A glutamate on one of the target's helices takes a salt bridge, a side-chain hydrogen bond and a backbone hydrogen bond, all from the CDR3 loop of a nanobody. The target is a DUF4168 domain-containing protein from an unclassified Gloeocapsa. Every structure and outcome here is computed, reflecting how good an interface is predicted to be, and none has been tested by experiment.

Target sequence: MYLRRLCYLTLIASLVTYSISISAQSVDEQQINMYAQAALEIETHRQRAYQEIQTILGKTPPPIVCNQPRSYNSLPAAAEKVAISYCQTSENIVEKSGLTVTEFNQITQKISEDQELERRVQNVIIELQKP

Starting nanobody: QVQLVESGGGLVQAGGSLRLSCAASRRLLIGTSMAWFRQAPGKEREFVAKIEWSGGTTTYGDSVKGRFTISRDKGKNTVYLQMDSLKPEDTAVYYCAASGLFGYFTRPEEFKYWGQGTQVTVSS

Predicted structure:
Amino acid sequence: MYLRRLCYLTLIASLVTYSISISAQSVDEQQINMYAQAALEIETHRQRAYQEIQTILGKTPPPIVCNQPRSYNSLPAAAEKVAISYCQTSENIVEKSGLTVTEFNQITQKISEDQELERRVQNVIIELQKP
Amino acid sequence: QVQLVESGGGLVQAGGSLRLSCAASRRLLIGTSMAWFRQAPGKEREFVAKIEWSGGTTTYGDSVKGRFTISRDKGKNTVYLQMDSLKPEDTAVYYCAASGLFGYFTRPEEFKYWGQGTQVTVSS
């Protein structure tokens, strides 16, 4: 459904119809940089946590989704403790980055849906990993 | 956009070995995974193996564990599937797949990019 806006100008009175594309929720460059730095740091902790949980379980862990406790709360107590610690560390990294957890998760979702945004994030990750 | 190109499929006798390759058109990054899936006629696509690109953590489907090995060469931007002790039930089209950034699951819907597939036929 298009929002059409009729605009009247006082000196030149004409009916102008605008089509408005709603894309105002784009991720800006500063947010991309904060996101990429946080995600890169979180990935290091995720790899460590998953290796530790894999050792405890004797098999590959299920996906841990930190805002969904059901993804890890049925694990054996030792593995659940590792998952909780990883999720707390991840939240702290996001908050230190200057993003809220909500903003971080929204950007993650947008990356899955927007190839150009994913490419912009990938380019920042590449730059961050250069010696 | 990542384009994936499989190679190495073919006809092999039971008990034999085959090595599949999948070359990616772009450098793969930390937080991505590469996987192999397979599909036999009339069956659903089955997870075979996954490797996390940066850390190298591997995951295998139960039917291939101990016989198949997934590996990668980061310099060549390529993932491999070494298939040993092949059985007629391993006959399928094998697909290479890649996740988007931070995709860590083994379900097909978590994989953004797919190759066209390569046929593996294991004769008795």

Numbering is sequential along each chain and follows no antibody scheme. The glutamate is target Glu118, and its partners are binder Lys112, Tyr113 and Leu101. On another helical stretch, target Glu43 and Arg46 meet binder Tyr104 and Glu52. Binder Leu29, Ile30 and Phe102 add nonpolar packing. All substitutions are in the binder, each made on the running best, initially the starting nanobody.

E52G removes a CDR2 carboxylate that pairs with target Arg46 but lies near the like-charged Glu43. The design ranks lower. It cannot be placed reliably on the target, and a plausible reading is that the salt bridge is worth more than the repulsion costs.

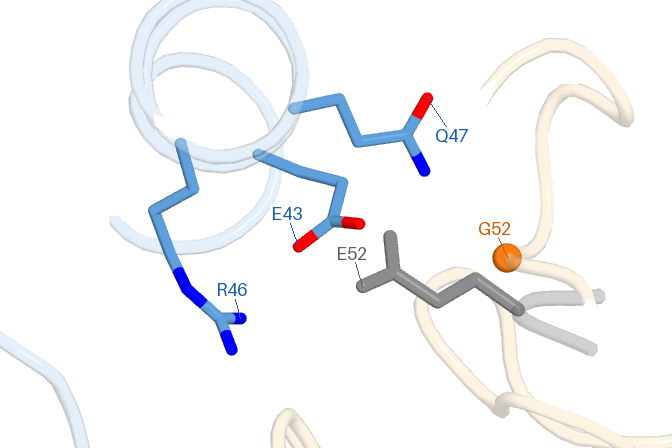
E52G, with the old side chain in gray, the new residue in orange and target Glu43, Arg46 and Gln47 in blue. Each close-up shows one of several predicted models, with close polar atoms joined by dashes; the description keeps to bonds found in a majority of the models.

G100I and L101Y come together in CDR3. Gly100 only grazes target Glu118, while Leu101 bonds to it through the backbone and rests against target Val121, Gln122 and Ile125. The pair is predicted to impair binding. No dependable pose emerges; the extra bulk may crowd the helix, but neither substitution can be blamed alone.

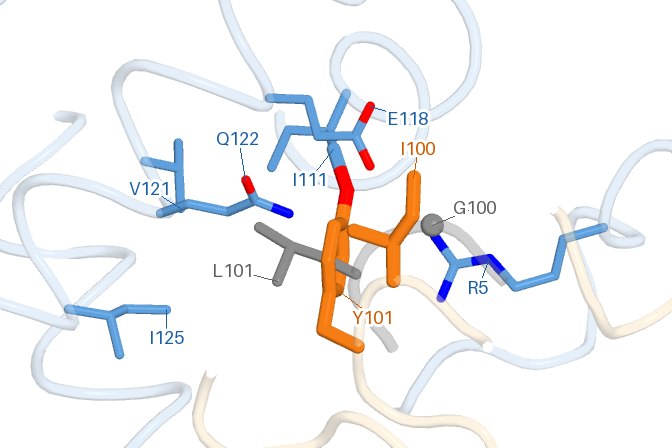
G100I and L101Y, with target Glu118, Val121, Gln122 and Ile125.

K112R exchanges the CDR3 lysine that lies against target Ser112 and pairs with Glu118. The predicted effect is positive, and this design becomes the running best. Arginine keeps the salt bridge, hydrogen-bonds to the backbone of target Ser112 and leans on Gln115, probably because its broad guanidinium group can serve several acceptors at once. In CDR2, binder Thr58 gains a backbone hydrogen bond to target Thr60, which loses its packing with binder Thr59.

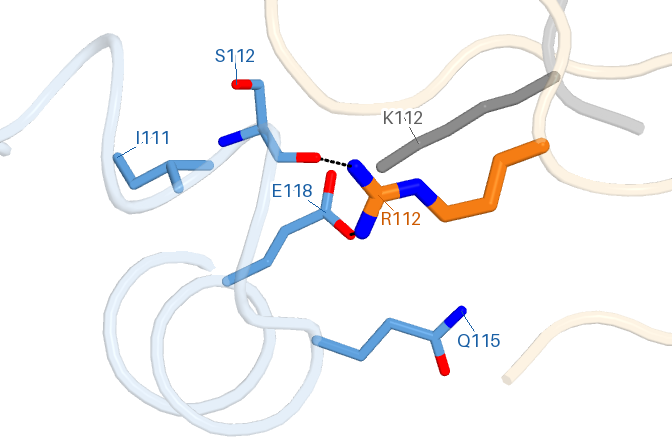
K112R, with target Ile111, Ser112, Gln115 and Glu118.

G55Q adds a long polar side chain in CDR2, where glycine just brushes target Gln47 and Gln51. This design ranks far lower. Its placement is uncertain, so contacts offer no explanation, though the loop may need a backbone shape that glycine adopts most easily.

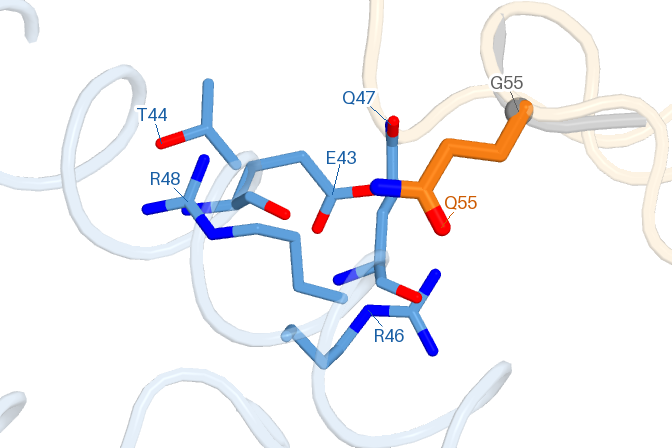
G55Q laid onto the earlier design's pose, with target Glu43, Arg46 and Gln47.

T58N alters the CDR2 residue whose backbone now bonds to target Thr60. The substitution is predicted to be harmful, and it leaves no trustworthy pose. Since asparagine offers the same backbone groups, threonine's branched side chain may matter indirectly, by steadying the local conformation.

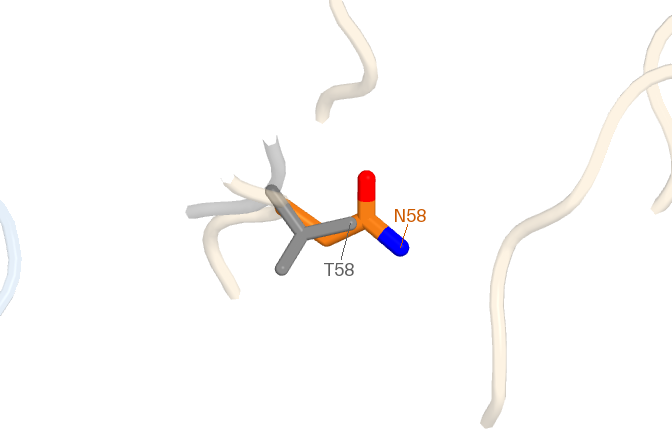
T58N, with no target residue near enough to draw.

Y104K puts a positive charge in place of the CDR3 tyrosine that hydrogen-bonds to target Glu43 and lies against Arg46. The predicted effect is strongly negative. No clear binding mode remains. Lysine could in principle pair with the glutamate, but it lacks the flat ring and may be repelled by the arginine.

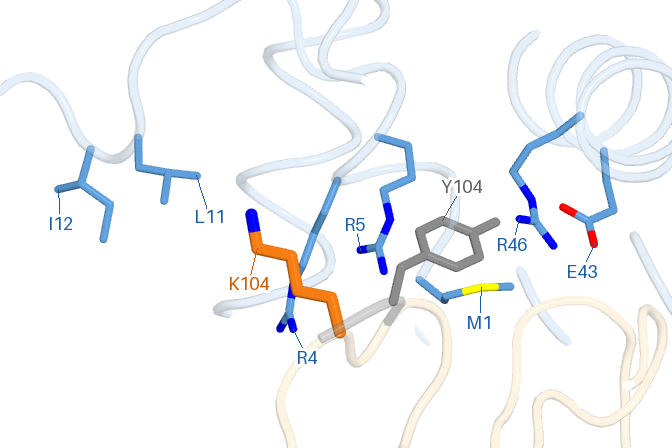
Y104K, with target residues including Leu11, Glu43 and Arg46.

Y104F keeps that ring and deletes only the hydroxyl that bonds to target Glu43. It is predicted to impair binding severely, again without a settled pose. So large a response to one missing oxygen suggests that the hydrogen bond anchors this part of the interface.

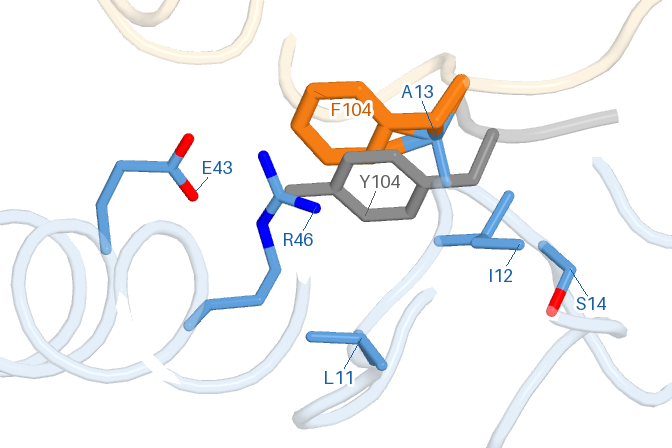
Y104F, with target residues including Leu11, Ile12, Glu43 and Arg46.

R112H replaces the arginine that engages target Ser112, Gln115 and Glu118. The design ranks lower than the running best. Histidine scarcely reaches target Gln115 and Glu118, and both the salt bridge and the hydrogen bond disappear, as might be expected of a shorter, mostly neutral side chain.

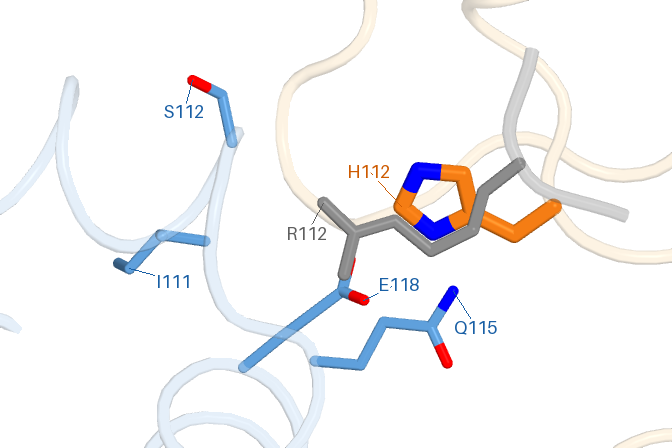
R112H, with target Ile111, Ser112, Gln115 and Glu118.

G55T sets a small branched residue where glycine skims target Gln47 and Gln51. The predicted effect is negative. The nanobody shifts: Thr55 packs against target Gln47, binder Ser54 hydrogen-bonds to the same residue, and binder Leu29 reaches target Ile125. These gains do not explain the ranking, which may reflect strain in the loop.

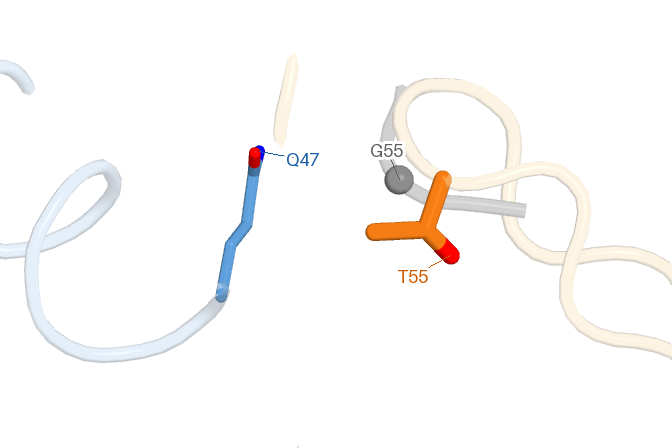
G55T, with target Gln47.

L101W enlarges the leucine lying on target Glu118, Val121, Gln122 and Ile125, while R112K restores lysine where arginine holds target Ser112, Gln115 and Glu118. Together they are predicted to be very harmful, and no reliable pose is found. Lysine has already ranked below arginine, and the bulky indole may add a steric penalty, though it is not tested alone.

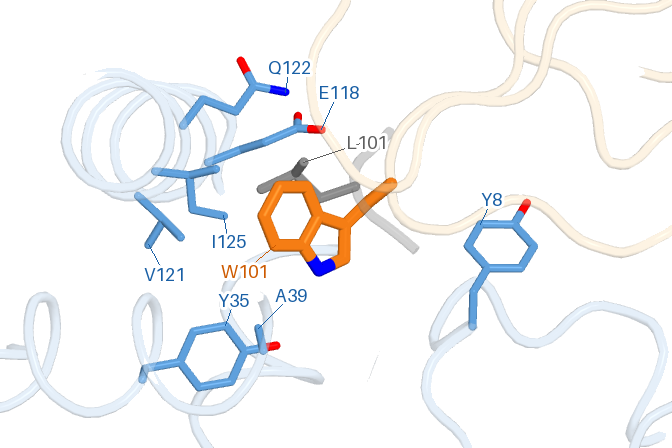
L101W, with target residues including Glu118, Val121, Gln122 and Ile125.

G55Y brings an aromatic ring to the glycine position beside target Gln47 and Gln51. This design ranks lower. Tyrosine rests on target Gln47, and binder Ile30 gains contact with target Gln129, but the bond from binder Thr58 to target Thr60 is lost. Glutamine, threonine and tyrosine all trail glycine, in no order of size, which points to a backbone preference.

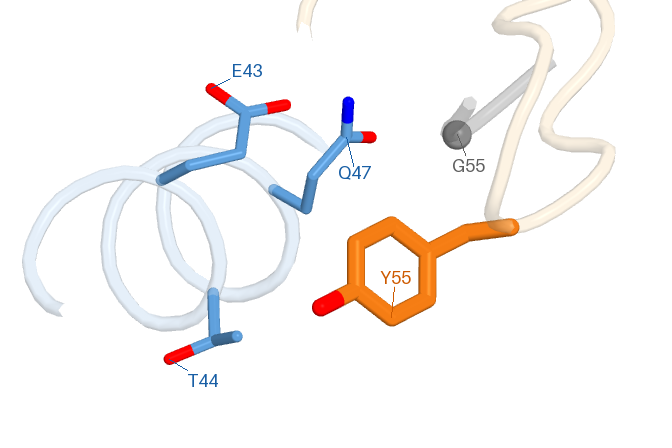
G55Y, with target Glu43, Thr44 and Gln47.

G31D introduces a carboxylate in CDR1, where glycine makes only faint contact with target Glu43. It is predicted to impair binding greatly. With no credible pose to inspect, the cause is open, but repulsion from that glutamate and simple lack of room are both plausible.

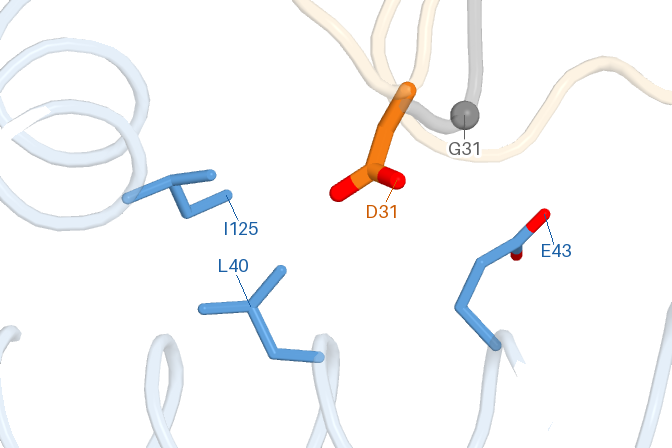
G31D, with target Leu40, Glu43 and Ile125.

G103M gives a flexible nonpolar side chain to a CDR3 position with no consistent target contact. The design ranks far higher and becomes the running best, with Arg112 retained. Met103 lies against target Ser112, and binder Phe102 gains packing on target Tyr35 and Ile125, although binder Leu101 leaves target Gln122. Methionine probably fills unused space and helps seat the neighboring ring.

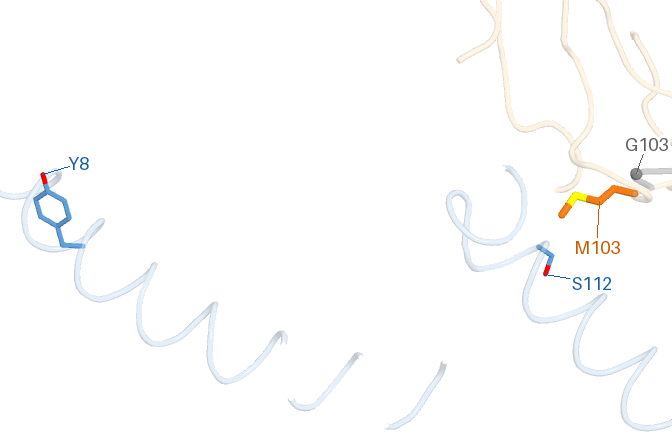
G103M, with target Tyr8 and Ser112.

L101I reshapes the leucine now on target Glu118, Val121 and Ile125, and F105G removes a CDR3 ring that touches target Pro63. The combination is predicted to improve binding, and both substitutions are carried forward. Ile101 keeps the backbone bond to target Glu118 and packs against that residue and Gln122, while Gly105 makes no lasting contact. The loop may settle more easily, but the credit cannot be divided.

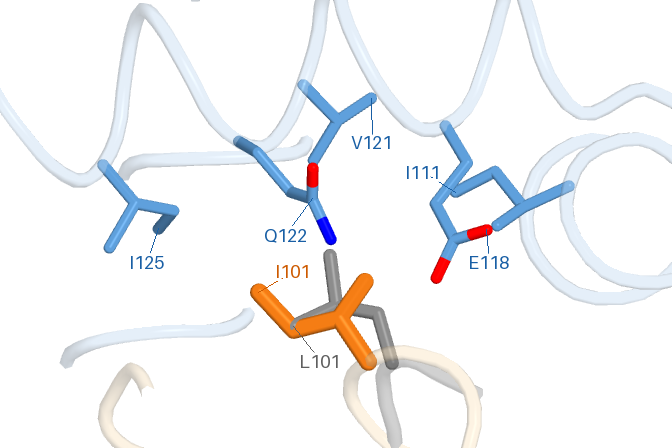
L101I, with target Ile111, Glu118, Val121, Gln122 and Ile125.

I30S shrinks the CDR1 residue lying on target Leu40 and Glu43, and Y104E makes an acid of the tyrosine that meets target Glu43 and Arg46. The predicted effect is sharply negative. In a shifted pose, Ser30 hydrogen-bonds to target Gln129, and Glu104 forms a salt bridge with target Arg46 but sits near the negative Glu43. CDR2 trades its bond to target Thr60 for contacts with Gln47, Tyr50 and Gln51. The new contacts apparently fail to offset lost packing and charge repulsion, though each substitution's share is unknown.

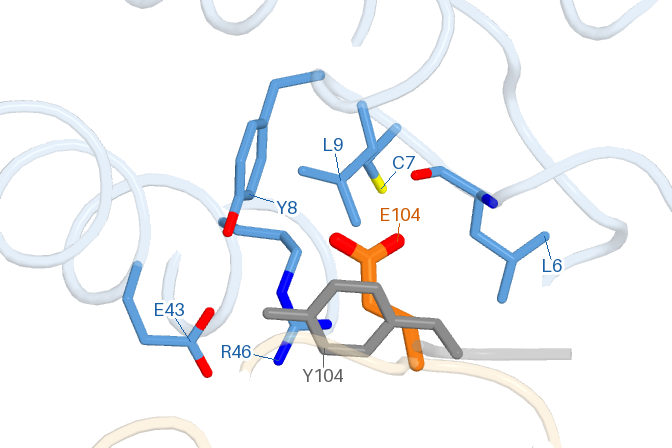
Y104E, with target residues including Leu6, Glu43 and Arg46.

The best design overall carries L101I, G103M, F105G and K112R. It ranks far higher than the starting nanobody, and its interface is predicted with confidence.

Final sequence: QVQLVESGGGLVQAGGSLRLSCAASRRLLIGTSMAWFRQAPGKEREFVAKIEWSGGTTTYGDSVKGRFTISRDKGKNTVYLQMDSLKPEDTAVYYCAASGIFMYGTRPEEFRYWGQGTQVTVSS

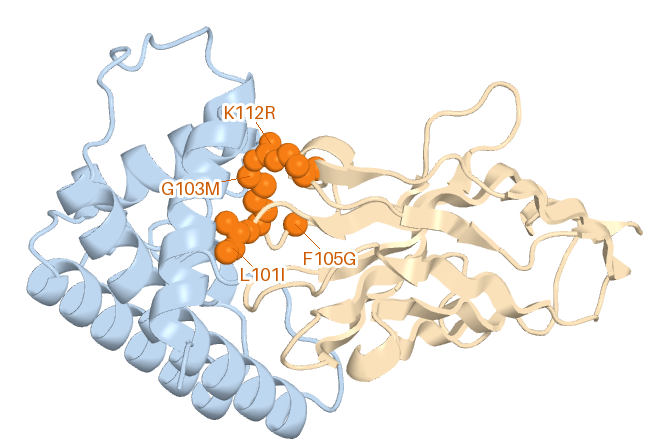
The final complex, with the target in pale blue, the binder in pale orange and the side chains that differ from the start as orange spheres.

The predictions favor a binder that engages both target glutamates. At target Glu118, they prefer arginine at binder position 112, which also bonds to the target backbone, together with a backbone hydrogen bond from a medium-sized aliphatic residue at 101. At target Glu43 and Arg46, they prefer binder Tyr104, hydroxyl included, and Glu52. Around these polar anchors, the favored design keeps nonpolar side chains at binder positions 29, 30 and 102, adds methionine at 103 and retains Thr58. The ring at 105 appears dispensable, at least alongside Ile101.

The predictions disfavor replacing binder Gly55, putting aspartate at 31 or placing either charge at 104. Aromatic residues at 101 also look unpromising, although they are seen only in paired substitutions.